Student: How does a nanobody grip a surface where acidic, basic and greasy side chains lie close together? The target is a Selenomonadaceae protein with a ribosomal protein eL8/eL30/eS12/Gadd45 domain.

Target: MDARMESRIENLLSMAARARRIVSGAFMAEETLRKGRGKYLLLAADAAEETKRKFLDMAERDRVPHVELMTTERLGRCLGKEYRAVAVLIDSGFAERLGAYLHEISTGVD

Starting nanobody: EVQLVESGGGVVQPGGSLRLSCVASRINIAFSSHAWYRQTPGNQRDWLATIRIIGSPLYADSVKGRFTVSRDNAKNTVYLQMNSLRPEDTALYYCRDNVLGYWGQGTLVTVSS

Predicted starting complex, target first:
Amino acid sequence: MDARMESRIENLLSMAARARRIVSGAFMAEETLRKGRGKYLLLAADAAEETKRKFLDMAERDRVPHVELMTTERLGRCLGKEYRAVAVLIDSGFAERLGAYLHEISTGVD
Amino acid sequence: EVQLVESGGGVVQPGGSLRLSCVASRINIAFSSHAWYRQTPGNQRDWLATIRIIGSPLYADSVKGRFTVSRDNAKNTVYLQMNSLRPEDTALYYCRDNVLGYWGQGTLVTVSS
Repeated sequence: MDARMESRIENLLSMAARARRIVSGAFMAEETLRKGRGKYLLLAADAAEETKRKFLDMAERDRVPHVELMTTERLGRCLGKEYRAVAVLIDSGFAERLGAYLHEISTGVD
Repeated sequence: EVQLVESGGGVVQPGGSLRLSCVASRINIAFSSHAWYRQTPGNQRDWLATIRIIGSPLYADSVKGRFTVSRDNAKNTVYLQMNSLRPEDTALYYCRDNVLGYWGQGTLVTVSS
């Protein structure tokens, strides 16, 4: 993923944080997914494998789309935190926008 | 648009094996996570297995040891090898791209004695 696309995703996540449409941290993310309120799961690429497996299992069970990208430092920074291994979008609009950016990456522009 | 097409379903006796294929178009499977699900009438789609970009595949307890997910990046295809099939494995099987949340149309597997 190039730096320009990472910036667009970071800006989207920052906007979601300001709008209170994203939760982060293991406790809040787990509660959100368990209650069926998660719309998109984000895992930092450098998160511990045990953490990734836990949250991936939860997302798969509820058919929540998900991606591994960014470092814990960068994901945390987007959300106004120092470090975050996991975040969950709770808004379908932001989730659809994120999906659109990721689609551009996987198929090329346009 | 992204398209996922499953194939390889059919009728098989208990204890038998099948290999399902999921051919993707307009998405490069090498850069995405993919999963297999199955559905019986009146129920939600149940997760079975996930193949990640990096890391070990994940399996639901109900199929661990019997099913194996794999991929061939050159053919842009994801596979589900199903061994030791049981009547309760009878279902419509779907592949899914986890990043975009896109589904195939499904392939029917019938295990009957």

Tutor: It must accommodate the charges while covering the nonpolar patches. All structures and binding effects here are computed, and only experiments could confirm them. Numbering runs sequentially along each chain, not by an antibody scheme.

Student: What does R52K do, in the nanobody's CDR2?

Tutor: It is predicted to bind far more weakly. Arg52 forms a salt bridge with target Glu49, and with lysine no reliable complex emerges. Positive charge alone seems insufficient; arginine's reach and broad guanidinium group may matter.

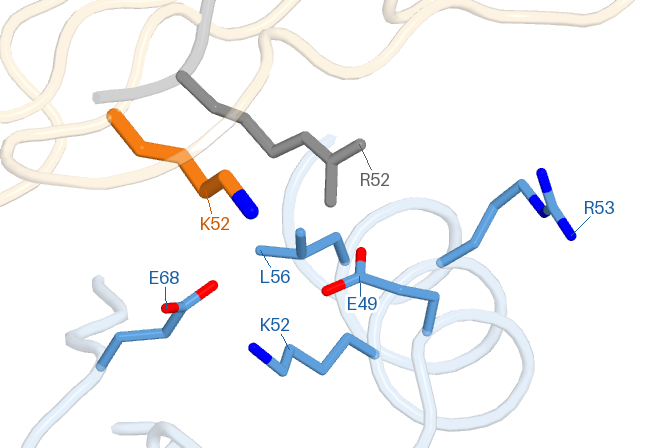
R52K near target Glu49 and Glu68, with the old side chain gray, the new orange and target residues blue. The close-ups each come from a single predicted structure, whose polar contacts are dashed; the text goes by what most predictions agree on, which may be fewer bonds.

Student: And R96T, in CDR3?

Tutor: That is expected to hurt badly. Arg96 lies against target Arg63 and hydrogen-bonds to its backbone. Threonine is probably too short for this, and the binding mode becomes uncertain.

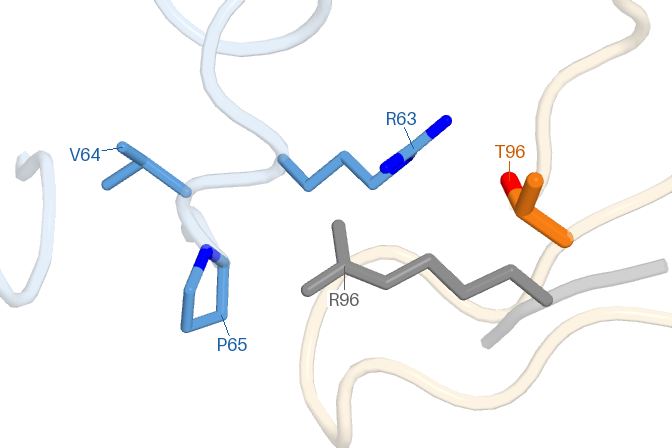
R96T beside target Arg63, Val64 and Pro65.

Student: What about N98V, also in CDR3?

Tutor: It is predicted to bind far more tightly and becomes the running best. Valine gives up asparagine's hydrogen bonds to target Glu60 and His66 but keeps the backbone pairing and packing with His66. Elsewhere, binder Arg52 gains a salt bridge to target Glu68, and binder Tyr102 meets target His103. The benefit may come from this resettling.

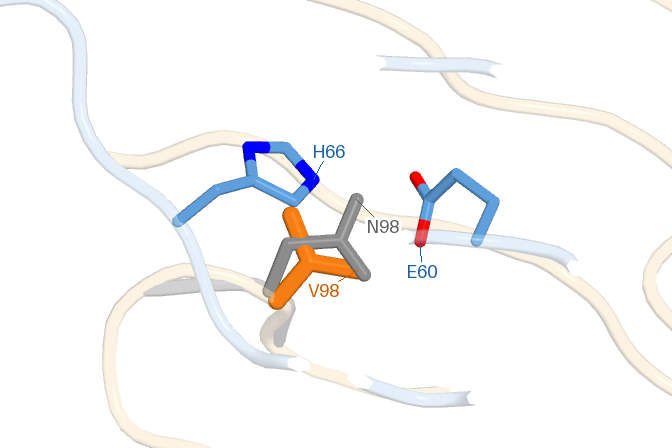
N98V beside target Glu60 and His66.

Student: Building on that, L58W+V98D?

Tutor: The pair is predicted to destabilize the complex greatly. In CDR2, Leu58 touches target Arg53 and Leu56; tryptophan keeps Leu56 but trades Arg53 for Glu49 and Lys52. Asp98 puts negative charge near target Glu60, and binder Thr50 stops packing there. Repulsion is plausible, though either change could be responsible.

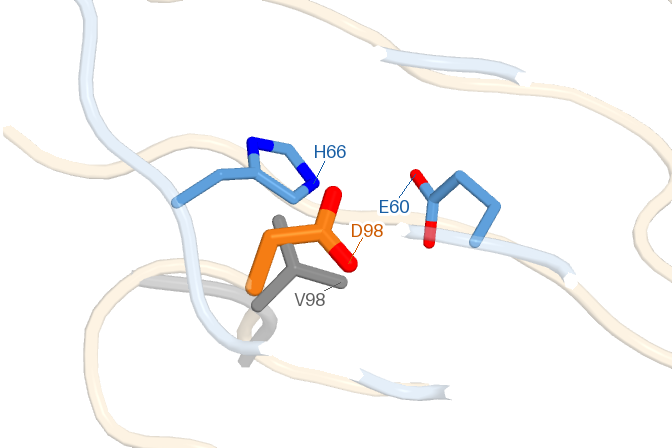
V98D beside target Glu60 and His66.

Student: R52L+L58W?

Tutor: Predicted binding is much weaker, with no dependable placement. Leucine cannot replace Arg52's salt bridges to target Glu49 and Glu68, which may outweigh any packing it offers. Tryptophan's share is unknown.

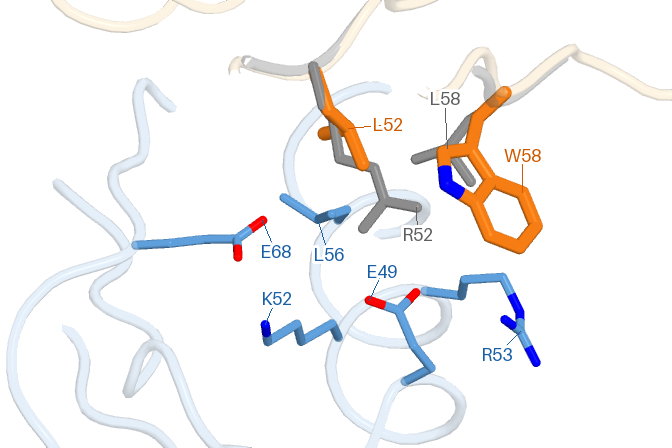
R52L+L58W laid onto the earlier pose, near target Glu49, Leu56 and Glu68.

Student: How about R52K+L58F?

Tutor: This is predicted to be very damaging, leaving the docking unresolved. Lysine alone already fares poorly in the starting design, so we learn little about an aromatic ring replacing Leu58 against target Arg53 and Leu56.

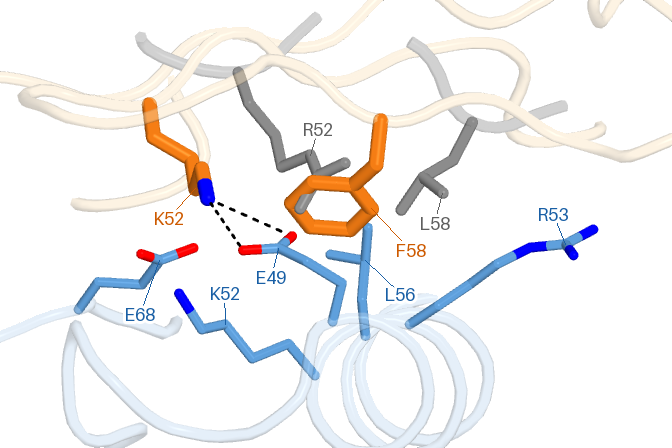
R52K+L58F near target Glu49, Arg53, Leu56 and Glu68.

Student: What happens with V98I?

Tutor: It is expected to hurt severely. Val98 fits against target His66, yet one extra carbon leaves no trustworthy arrangement. I infer that room beside the paired backbones is tight.

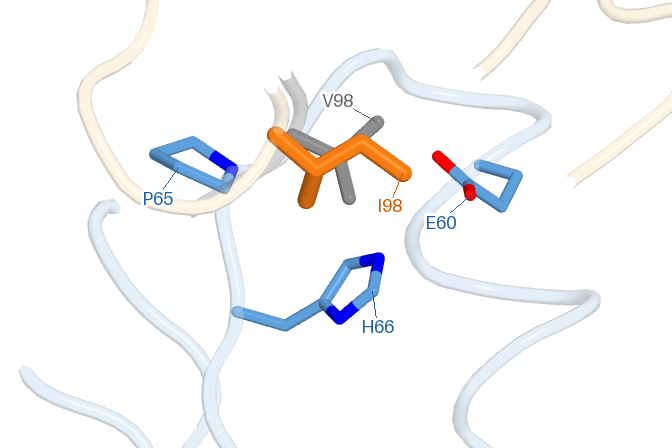
V98I laid onto the earlier pose, beside target Glu60, Pro65 and His66.

Student: And R96D+V98L?

Tutor: The design is predicted to bind far more weakly, and its position is uncertain. Aspartate might seem a match for target Arg63, but it lacks Arg96's long chain and cannot donate the hydrogen bond to that backbone. Leucine may also crowd target His66.

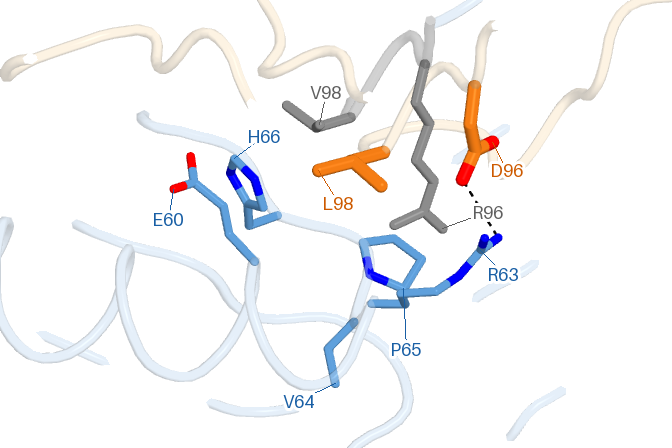
R96D+V98L near target Glu60, Arg63 and His66.

Student: What of R52Y+Y102S?

Tutor: A large destabilization is predicted, without a convincing complex. Tyrosine cannot form Arg52's salt bridges, while serine removes the CDR3 ring resting on target His103. Both losses could contribute.

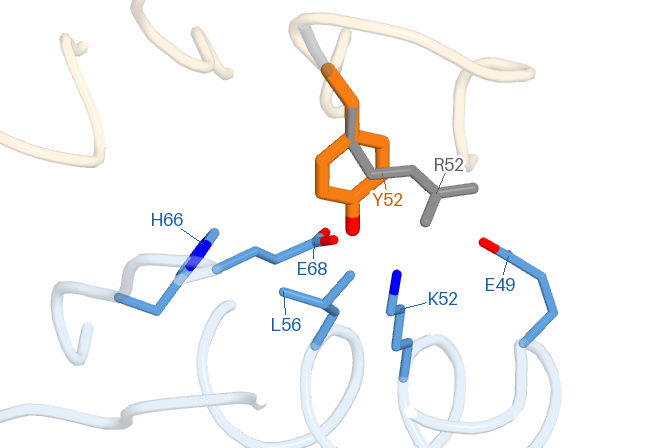
R52Y laid onto the earlier pose, near target Glu49, Leu56 and Glu68.

Student: How does N28Y+V98S fare?

Tutor: It is predicted to be advantageous and becomes the running best. In CDR1, Tyr28 keeps asparagine's backbone pairing with target Ser106 and adds packing on Thr107 and Gly108. Ser98 retains the contacts with target His66 and adds a hydrogen bond to Glu60, which suits a small hydroxyl group. Binder Pro57 also gains a backbone hydrogen bond to target Arg53. Neither change can take sole credit.

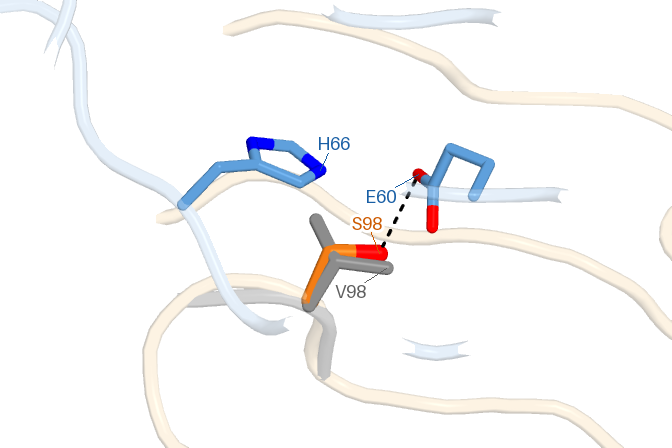
V98S beside target Glu60 and His66.

Student: From there, S33Q+H34M in CDR1?

Tutor: Tighter binding is predicted, making this the running best. Ser33 only grazes target His66, whereas the longer glutamine lies against it and hydrogen-bonds to Glu68. Binder Trp47 and Ser56 gain contacts with target Asp57 and Arg53, respectively. Position 34 has no lasting target contact before or after, so glutamine offers the clearer explanation, though methionine could act indirectly.

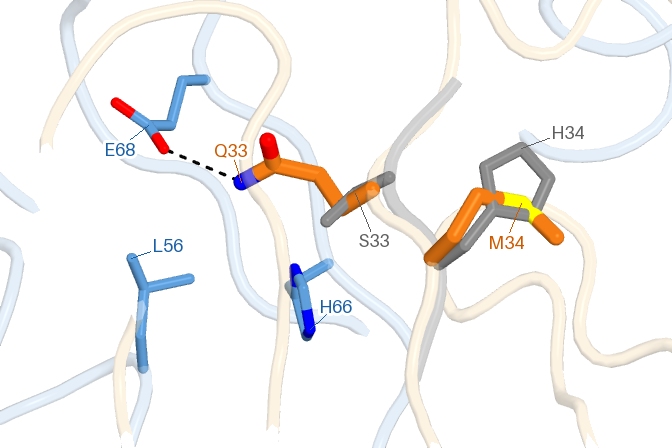
S33Q+H34M near target Leu56, His66 and Glu68.

Student: Then Q33K+Y102L?

Tutor: That is expected to hurt greatly, and no clear binding mode survives. Lysine could in principle pair with target Glu68, but it replaces Gln33's neutral amide in an area already holding positive charges. Leucine meanwhile removes the ring against target His103. The effects cannot be separated.

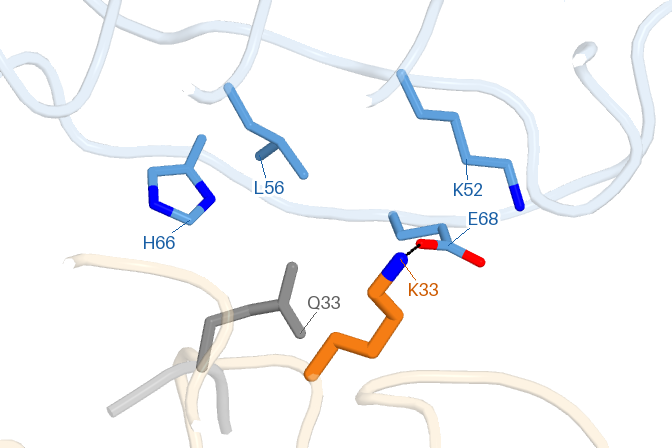
Q33K near target Lys52, His66 and Glu68.

Student: What about Y28N+R52T?

Tutor: It is predicted to be highly damaging, with the docking in doubt. Asn28 makes the backbone pairing with target Ser106 in earlier designs, so suspicion falls on threonine, which is uncharged and cannot bridge target Glu49 and Glu68.

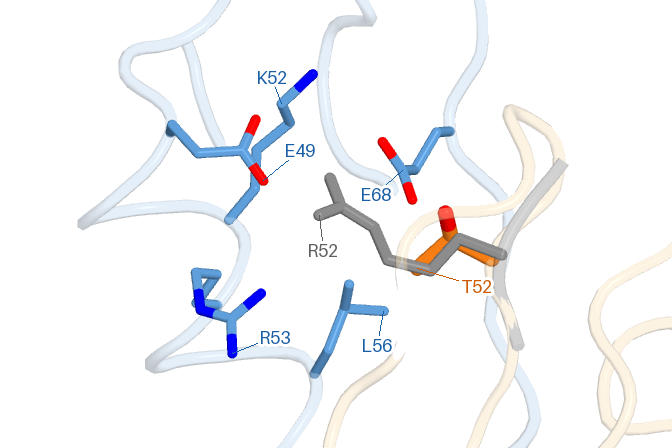
R52T laid onto the earlier pose, near target Glu49, Leu56 and Glu68.

Student: And R96P+L100P, both in CDR3?

Tutor: The prolines are predicted to destabilize the complex severely, leaving no credible fit. They replace the side chains touching target Arg63, Leu102 and His103. Proline also restricts the backbone and may distort the loop.

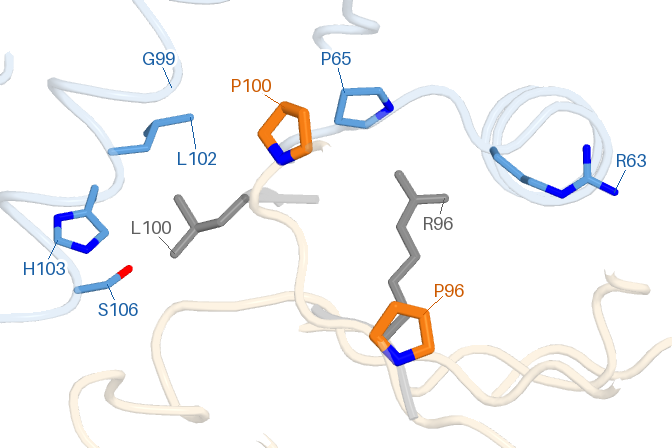
R96P+L100P laid onto the earlier pose, near target Arg63, Leu102 and His103.

Student: T50N+Y102K?

Tutor: Much weaker binding is predicted, again without a reliable placement. Thr50 in CDR2 both hydrogen-bonds to and presses against target Glu60, a geometry asparagine may not reproduce. Lysine also lacks binder Tyr102's flat face for target His103.

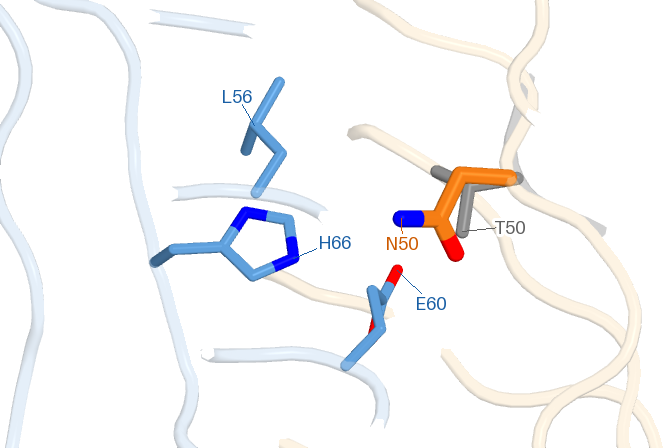
T50N laid onto the earlier pose, near target Leu56, Glu60 and His66.

Student: What does L100F do?

Tutor: It is expected to hurt, though less drastically. Phenylalanine keeps leucine's contacts with target Leu102 and His103 and reaches Ser106. However, binder Ile27 loses its packing on Ser106, and binder Val99 its packing on Leu102. The larger ring seems to displace its neighbors.

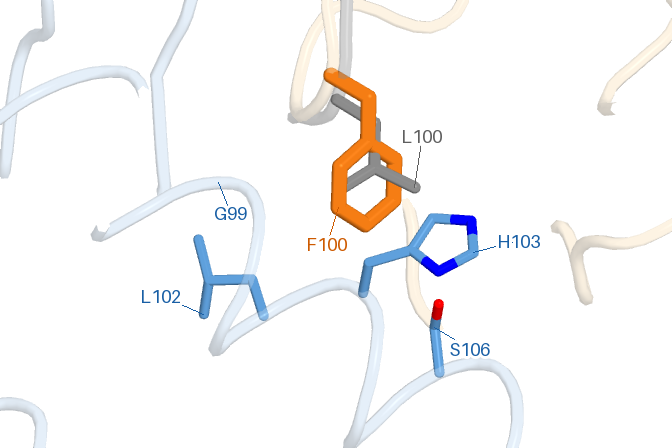
L100F near target Leu102, His103 and Ser106.

Student: And R52K+S98R?

Tutor: The pair is predicted to bind far more weakly, with no settled arrangement. Lysine again replaces the arginine bridging target Glu49 and Glu68. Arg98 might attract target Glu60 but is probably too bulky for serine's place beside His66.

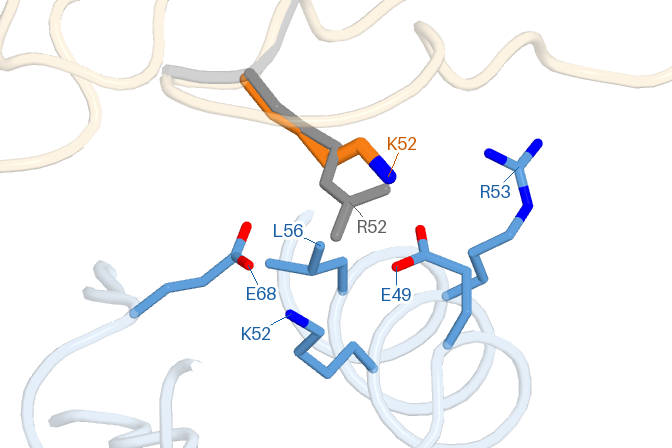
R52K laid onto the earlier pose, near target Glu49, Leu56 and Glu68.

Student: Which design is best overall?

Tutor: The one carrying N28Y+S33Q+H34M+N98S relative to the start. It is predicted to bind far more tightly than the original, with a confidently modelled interface.

Final nanobody: EVQLVESGGGVVQPGGSLRLSCVASRIYIAFSQMAWYRQTPGNQRDWLATIRIIGSPLYADSVKGRFTVSRDNAKNTVYLQMNSLRPEDTALYYCRDSVLGYWGQGTLVTVSS

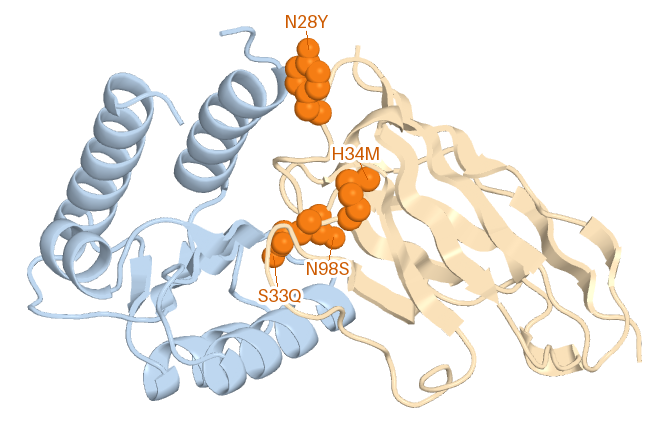
The final complex, with the target pale blue, the binder pale orange and side chains that differ from the start as orange spheres.

Student: So what does this target want from a binder?

Tutor: The predictions favor arginine at binder position 52, bridging target Glu49 and Glu68, and at 96, against the target's Arg63. Position 98 suits a small, uncharged residue, valine or serine, with its backbone paired to target His66. Leucine at 100 covers target Leu102 and His103.

With less certainty, since they change only in pairs, the predictions favor binder Gln33 by target Glu68, Thr50 by Glu60, Leu58 by Leu56, Tyr102 by His103 and Tyr28 by Ser106. The framework's Tyr37, Gln44, Arg45, Trp47 and Trp103 also engage the target around Glu60 and Arg63, but remain untested.

They argue against replacing the arginines at 52 and 96, even Arg52 with lysine, and against added bulk at 98 or 100. Charge at 98 and prolines in CDR3 also look risky, though that evidence comes from combined changes.